# Substitutions in a helical minibinder against 2-C-methyl-D-erythritol 2,4-cyclodiphosphate synthase

Target sequence: MRVGFGYDIHVLQAGGGALLLGGHAITQELRLVGHSDGDVLLHAVSDAILGAVGLGDMGAHFPSDDPALKDADSASFLREAVRLAAERGLRPGNIDCTVVAGRPRLGEHRHAIECTLAEVANLDAARVNLKLKSNDGLDATGRGEAIAAYAVVLLLDESE

Starting binder: DEKEEEVRKIMRQFREQAWEAFDRIARLLKEGGLSPEEIQRILDNAEEIVQDMMDRMEEIIRSQ

Predicted structure:
């Protein structure tokens, strides 16, 4: 067994596409600013997997200045991280994650996010747990200026 | 006893990665011009979130 931890934060802006979290579209009125589709949760989970297998971080594998990655689907980053873990005989066993957002309201999306994230990472949705926090307006995330994601991934040996 | 040693090793790995991430977060926020007070609030909140994640992950690992 191995464990990895990941973190990401993106600025929230009005317009310009869809807000994606875990591969699930939340609204068309907001977006996260980033080099890809800005899916901060998929980025945090990918970062956790890469760290667990000792392959560095997201920036080492998916550089923000790579023109081939402009507007890339962040699900492709997570699938690659899972593939790299599989080369080492490891698979995702559990994902525990927390999203911190002052806006929009995310509670009605919790289950859909868990399901979509589980599908991308190729594990049972019952092994994905998403927690939502608002930080009550105390910082940039609580003021609705950014969304942050925290992820921990337990990797299991494939022979298990 | 071997199970307890394995749990301790995995949880140490988690704590080390979280600590490195907190250090990166603090550096990025300082470079972004946030005040020391704002940085501390973000780090306190991150520590609370990560402690909850550590507790939950330890339960999962012990159940393996």
């Amino acid at each position: 067994m191995r464990v990895g931890f990941g973190y990401d934060i993106h600025v929230l802006q009005a317009g310009g596409g869809a807000l994606l979290l875990g591969g699930h579209a939340i609204t068309q009125e907001l977006r996260l600013v980033g080099h890809s589709d800005g899916d901060v949760l998929l980025h945090a989970v990918s970062d956790a997997i890469l760290g667990a297998v000792g392959l560095g971080d997201m920036g080492a594998h998916f550089p923000s200045d790579d023109p081939a990655l402009k507007d890339a689907d962040s699900a492709s980053f997570l699938r690659e991280a899972v593939r790299l873990a599989a080369e080492r005989g490891l698979r995702p066993g559990n994902i525990d994650c927390t999203v911190v957002a002052g806006r929009p309201r995310l509670g009605e999306h919790r289950h859909a996010i868990e399901c979509t994230l589980a599908e991308v990472a190729n594990l049972d949705a019952a092994r994905v747990n998403l927690k939502l926090k608002s930080n009550d307006g105390l910082d940039a995330t609580g003021r609705g200026e950014a969304i942050a994601a925290y992820a921990v991934v337990l990797l299991l040996d494939e022979s298990e | 006893d071997e199970k307890e040693e394995e749990v301790r090793k995995i949880m140490r790995q988690f704590r080390e990665q979280a600590w490195e991430a907190f250090d990166r977060i603090a550096r990025l926020l300082k470079e972004g011009g946030l005040s020391p007070e704002e940085i501390q609030r973000i780090l306190d909140n991150a520590e609370e979130i990560v402690q909850d994640m550590m507790d939950r992950m330890e339960e999962i690992i012990r159940s393996q």

The target is 2-C-methyl-D-erythritol 2,4-cyclodiphosphate synthase from a bacterium of the Terrabacteria group. The site lies mainly on its β-strands, where Val3, Phe5, Tyr7, Tyr150, Val152 and Leu154 form a greasy surface beside the charged Asp96, Lys131 and Lys133. The 64-residue binder lays two helices across it and serves as the first running best. All structures and binding outcomes here are computational estimates, and none has been measured.

## Step 1: I25A and E38W

What happens when helix 1 takes I25A and helix 2 takes E38W?

Predicted affinity hardly moves, and neither is kept. Ala25 still meets the target's Tyr7, while position 38 exchanges a salt bridge with the target's Arg143 for contact with its Ala140. Other contacts come and go, so gains and losses may cancel.

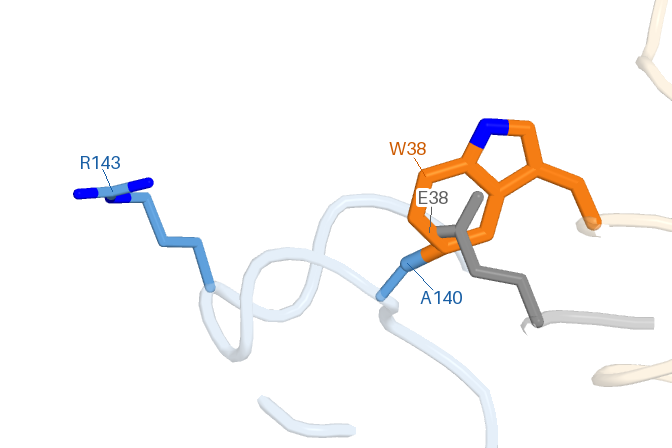
E38W near the target's Ala140 and Arg143, with the old side chain gray, the new one orange and target residues blue. In every panel, a dashed line is a polar contact in that particular model; a bond that most other predictions lack is treated as absent in the text.

## Step 2: I49S

How does the binder fare with I49S in the middle of helix 2?

The predicted loss is large, so isoleucine stays. Ile49 rests against the target's Thr98, Lys133 and Tyr150, whereas serine offers only a hydrogen bond to Lys133. That bond probably cannot repay the lost nonpolar packing.

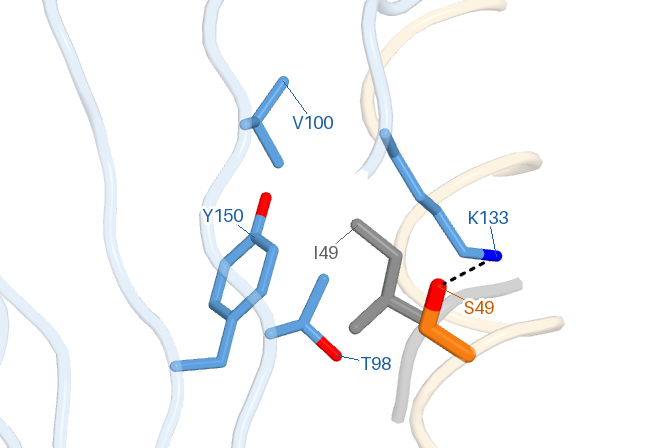
I49S with the target's Thr98, Val100, Lys133 and Tyr150.

## Step 3: R56H

Does R56H, further along helix 2, make a difference?

The prediction is essentially level, and arginine remains. Arg56 forms a salt bridge with the target's Asp96 but also sits near its positively charged Lys131. Histidine hydrogen-bonds to Asp96 and avoids that repulsion, which may offset losing the bridge.

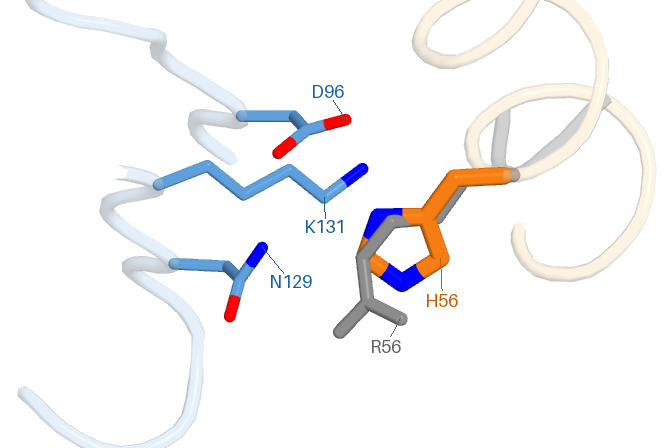
R56H with the target's Asp96, Asn129 and Lys131.

## Step 4: F14L

What follows from F14L, an aliphatic side chain replacing a ring in helix 1?

It is expected to help and joins the running best. Leu14 touches the same target residues as phenylalanine, Val3, Phe5 and Val152, while the binder's Val50 gains contact with the target's Tyr150. The smaller side chain may let the helices settle more closely.

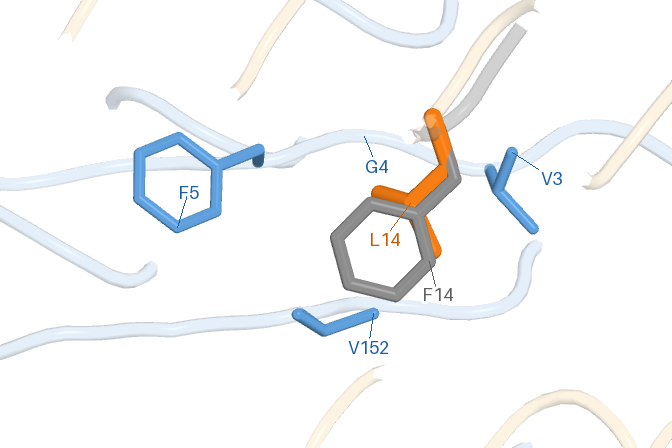
F14L with the target's Val3, Gly4, Phe5 and Val152.

## Step 5: I60L

What does I60L do near the end of helix 2?

Predicted affinity is lower, so Ile60 stays. Both isomers lie against the target's Asn94, and the binder's Met57 even gains a contact with the target's Val3. The contacts do not explain the loss.

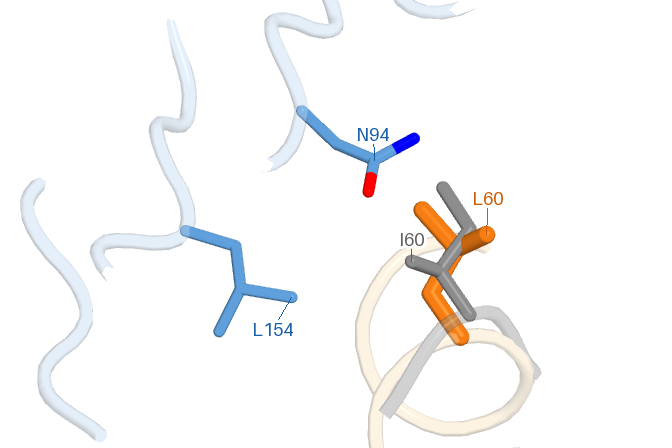
I60L with the target's Asn94 and Leu154.

## Step 6: L34I

Does L34I matter in the loop between the helices?

The prediction shows no real change, and leucine is retained. Leu34 only grazes the target's Leu138, and isoleucine makes no lasting contact, so there appears to be little at stake.

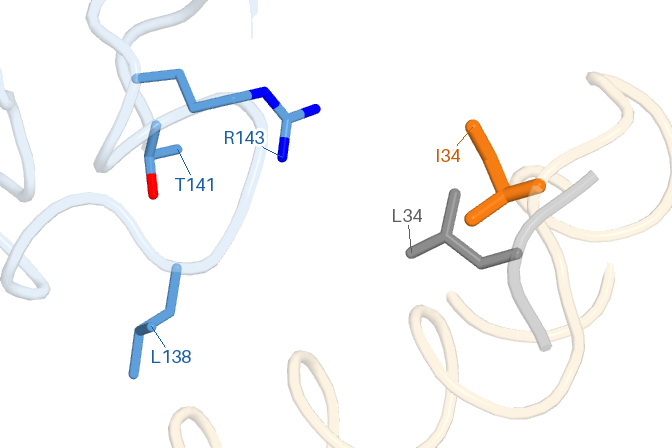
L34I with the target's Leu138, Thr141 and Arg143.

## Step 7: I25W, R56G and I60V

How does I25W in helix 1 combine with R56G and I60V in helix 2?

The trio is predicted to be about even with the running best and is set aside. Trp25 reaches the target's Tyr150 as well as Tyr7, and Val60 still meets its Asn94. Gly56 gives up both the attraction to the target's Asp96 and the repulsion from Lys131. These effects may balance, but they cannot be separated.

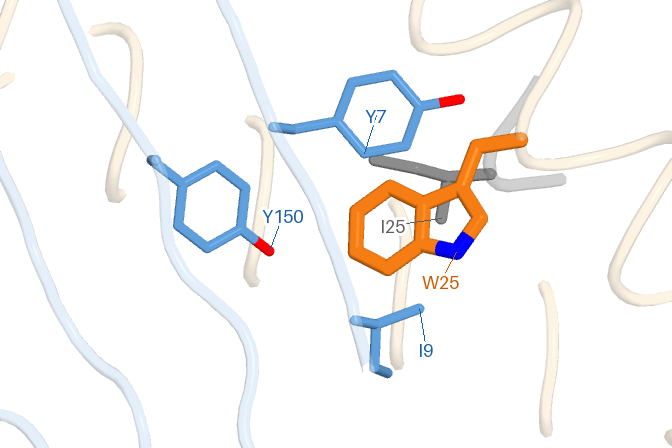
I25W with the target's Tyr7, Ile9 and Tyr150.

## Step 8: A46M

What comes of lengthening a helix 2 side chain with A46M?

This substitution comes out ahead in the prediction and is carried forward. Alanine touches only the target's Tyr150, while methionine extends to Tyr7 too, and the binder's Asn45 picks up the target's Leu138. A flexible nonpolar chain plausibly fills spare room beside the two rings.

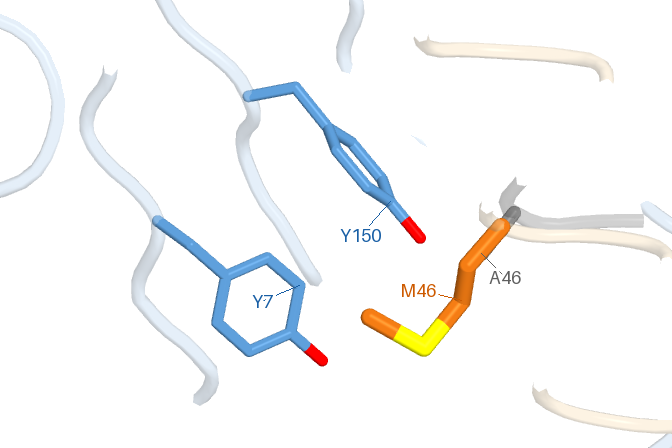
A46M with the target's Tyr7 and Tyr150.

## Step 9: F22Y, M46E and M57I

What is the effect of F22Y in helix 1 with M46E and M57I in helix 2?

They are expected to hurt badly, and all are discarded. Tyr22 loses a faint contact with the target's Phe5, Glu46 no longer reaches its Tyr7, and Ile57 lets go of its Leu154. A new salt bridge from the binder's Arg24 to the target's Asp47 does not rescue the design. Thinner packing and a charge beside aromatic rings are plausible causes, though no substitution is isolated.

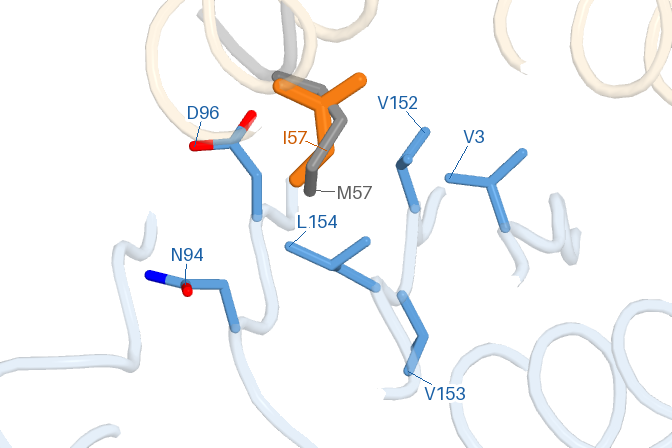
M57I with the target's Val3, Asn94, Asp96, Val152, Val153 and Leu154.

## Step 10: N45P and M53L

How does helix 2 respond to N45P and M53L?

The pair brings a predicted loss and is dropped. Pro45 forfeits a hydrogen bond to the target's Asn135 and contact with its Leu138, and proline can distort a helix. Leu53 trades the target's Ala151 for Asp96 while keeping Cys97, Tyr150 and Val152. Either substitution could be responsible.

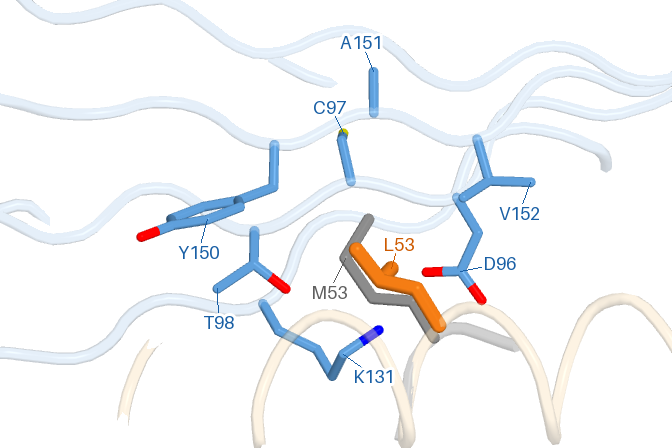
M53L with the target's Asp96, Cys97, Thr98, Lys131, Tyr150, Ala151 and Val152.

## Step 11: I10L and M53L

What if M53L is paired with I10L in helix 1?

Predicted affinity is about unchanged, so the running best stands. Leu10 adds the target's Arg2 to the Met1 and Val3 contacts that isoleucine makes, and Leu53 shifts toward the target's Asp96 as before. Meanwhile the binder's Ile61 slips away from the target's Met1 and Leu154.

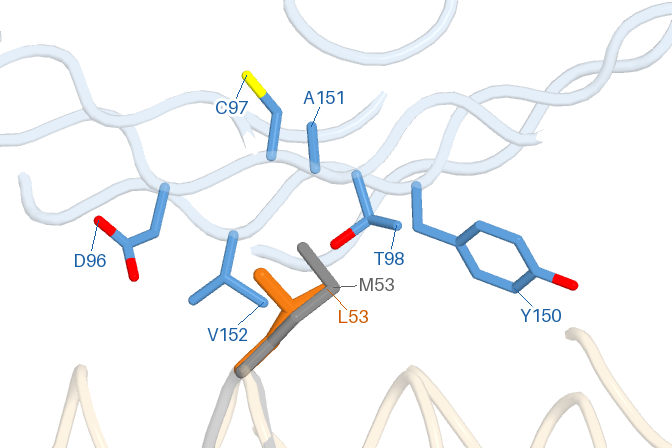
M53L with the target's Asp96, Cys97, Thr98, Tyr150, Ala151 and Val152.

## Step 12: Q17Y, I49Y and D52H

How do Q17Y in helix 1 and I49Y and D52H in helix 2 work together?

They come out far behind in the prediction, and none is kept. Tyr17 loses glutamine's hydrogen bonds to the target backbone at Val3 and Phe5. Tyr49 reaches the target's Val100 and Asn135 but leaves Tyr150, and His52 lacks the salt bridge to its Lys131. The binder's Leu14 and Ala18 also lose the target's Phe5, suggesting that added bulk displaces helix 1, though blame cannot be apportioned.

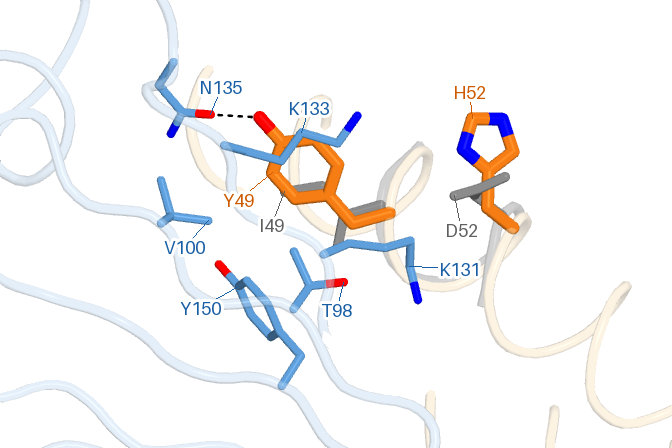
I49Y and D52H with the target's Thr98, Val100, Lys131, Lys133, Asn135 and Tyr150.

## Step 13: M53L

What does M53L do alone?

It is expected to hurt, so methionine stays for now. Leucine again exchanges the target's Ala151 for Asp96, and its branched shape may fit less well in this setting. Since the same running best tolerates it alongside I10L in step 11, Leu10 appears to compensate.

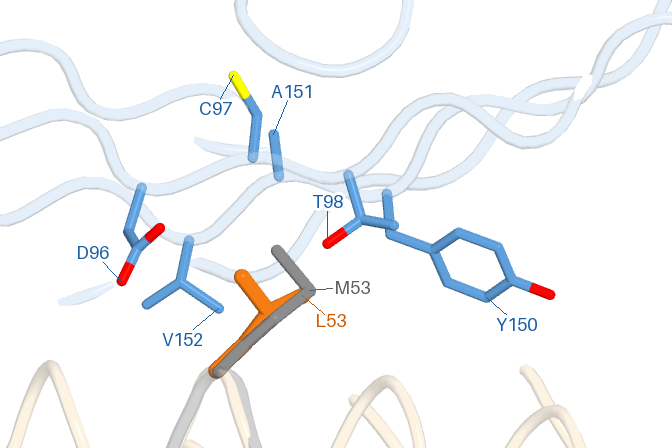
M53L with the target's Asp96, Cys97, Thr98, Tyr150, Ala151 and Val152.

## Step 14: Q13D and I25E

What happens when Q13D and I25E put acidic side chains on helix 1?

Predicted affinity is higher, and both enter the running best. Gln13 has no persistent target contact by this stage, and Asp13 merely brushes the target's Val3. Glu25 lies against the target's Tyr7, as isoleucine does. These contacts neither explain the gain nor show which substitution supplies it.

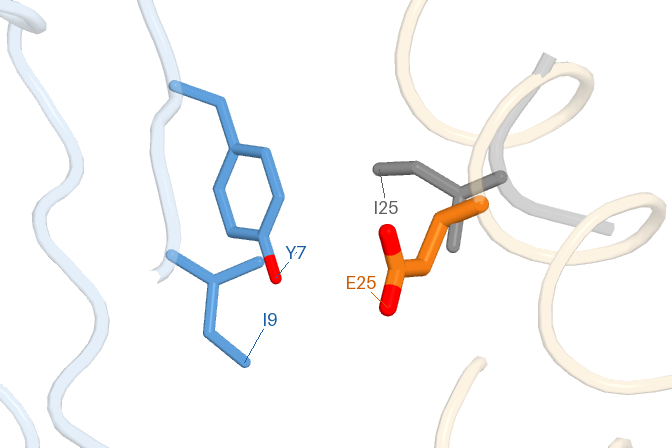
I25E with the target's Tyr7 and Ile9.

## Step 15: I10L, V50A and M53L

How does I10L in helix 1 fare with V50A and M53L in helix 2?

The result is a predicted gain, and all three are carried forward. Leu10 keeps the target's Met1 and Val3, Ala50 keeps its Phe5 but releases Tyr150, and Leu53 again swaps Ala151 for Asp96. The binder's Leu14 and Phe22 gain contact with the target's Gly4 and Phe5, respectively.

A smaller residue at 50 may make room for Leu53 and let helix 1 settle. However, the running best has changed since step 11, so V50A cannot take sole credit.

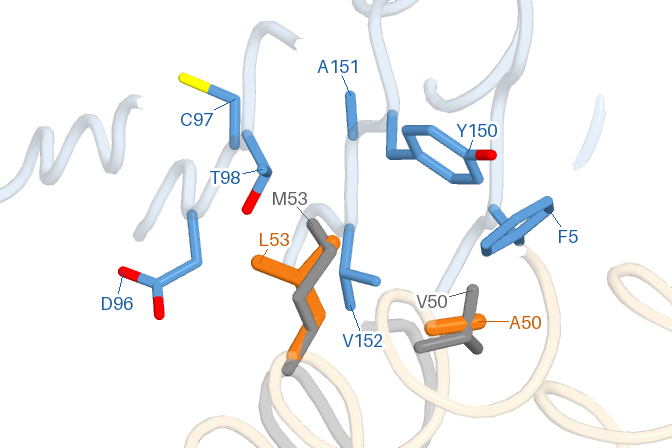
M53L and V50A with the target's Phe5, Asp96, Cys97, Thr98, Tyr150, Ala151 and Val152.

## Step 16: Q40S and I60V

Do Q40S and I60V in helix 2 shift the balance?

The prediction stays roughly where it was, and neither is adopted. Position 40 makes no stable target contact either way, and Val60 preserves the contact with the target's Asn94. Valine shares isoleucine's β-branch, which might be why it seems better tolerated than leucine.

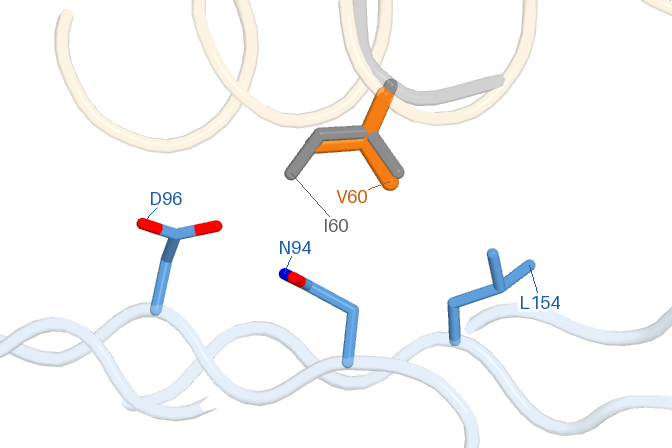
I60V with the target's Asn94, Asp96 and Leu154.

## Step 17: G32A, M57L and I61L

What results from G32A in helix 1 with M57L and I61L in helix 2?

No appreciable change is predicted, so the running best holds. Position 32 stays clear of the target. Leu57 exchanges the target's Val153 for Val3, and Leu61 sits more firmly on its Met1 and Leu154. The binder's Asn45, Ile60 and Gln64 lose contacts, perhaps canceling any benefit.

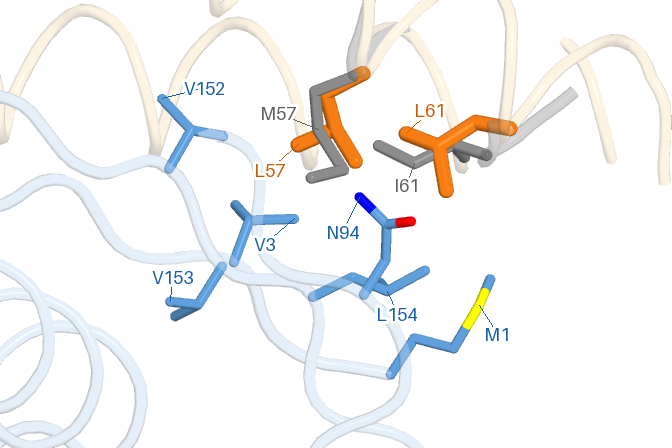
M57L and I61L with the target's Met1, Val3, Asn94, Val152, Val153 and Leu154.

## The resulting design

The overall best is the design from step 15, carrying I10L, Q13D, F14L, I25E, A46M, V50A and M53L. It comes out far ahead of the starting binder in the prediction, with a confidently modelled interface.

Final binder: DEKEEEVRKLMRDLREQAWEAFDREARLLKEGGLSPEEIQRILDNMEEIAQDLMDRMEEIIRSQ

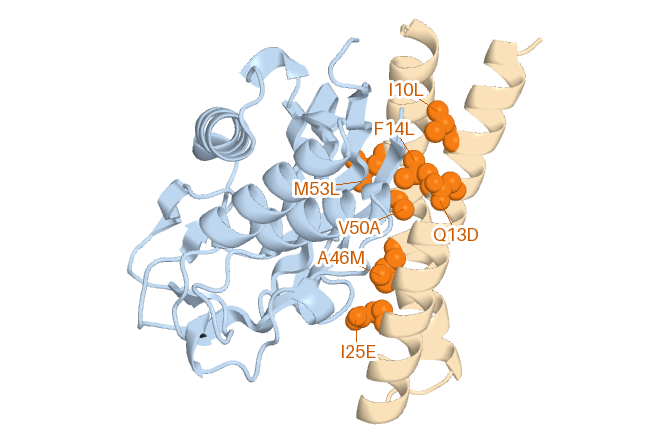
The whole final complex, with the target pale blue, the binder pale orange and side chains that differ from the start shown as orange spheres.

## What this target wants from a binder

The predictions favor well-fitted aliphatic side chains across the target's strands. Single substitutions give the clearest support: leucine at binder position 14 against the target's Val3, Phe5 and Val152, methionine at 46 against its Tyr7 and Tyr150, and isoleucine at 49 against its Thr98, Lys133 and Tyr150. Leu10, Ala50 and Leu53 are favored as a set, with methionine or leucine at 57 covering the target's Val152 and Leu154.

Around this core, the best model retains the binder's Gln17 bonded to the target backbone, Asn45 bonded to the target's Asn135, and Asp52 paired with its Lys131, although none is tested alone. Binder positions 25 and 56 appear tolerant, and the acidic pair Asp13 and Glu25 is favored for unclear reasons.

The predictions disfavor serine at 49, leucine at 60, and leucine at 53 without accompanying changes. Tyrosine at 17, 22 or 49, proline at 45, glutamate at 46, histidine at 52 and isoleucine at 57 also call for caution, though they appear only in losing combinations.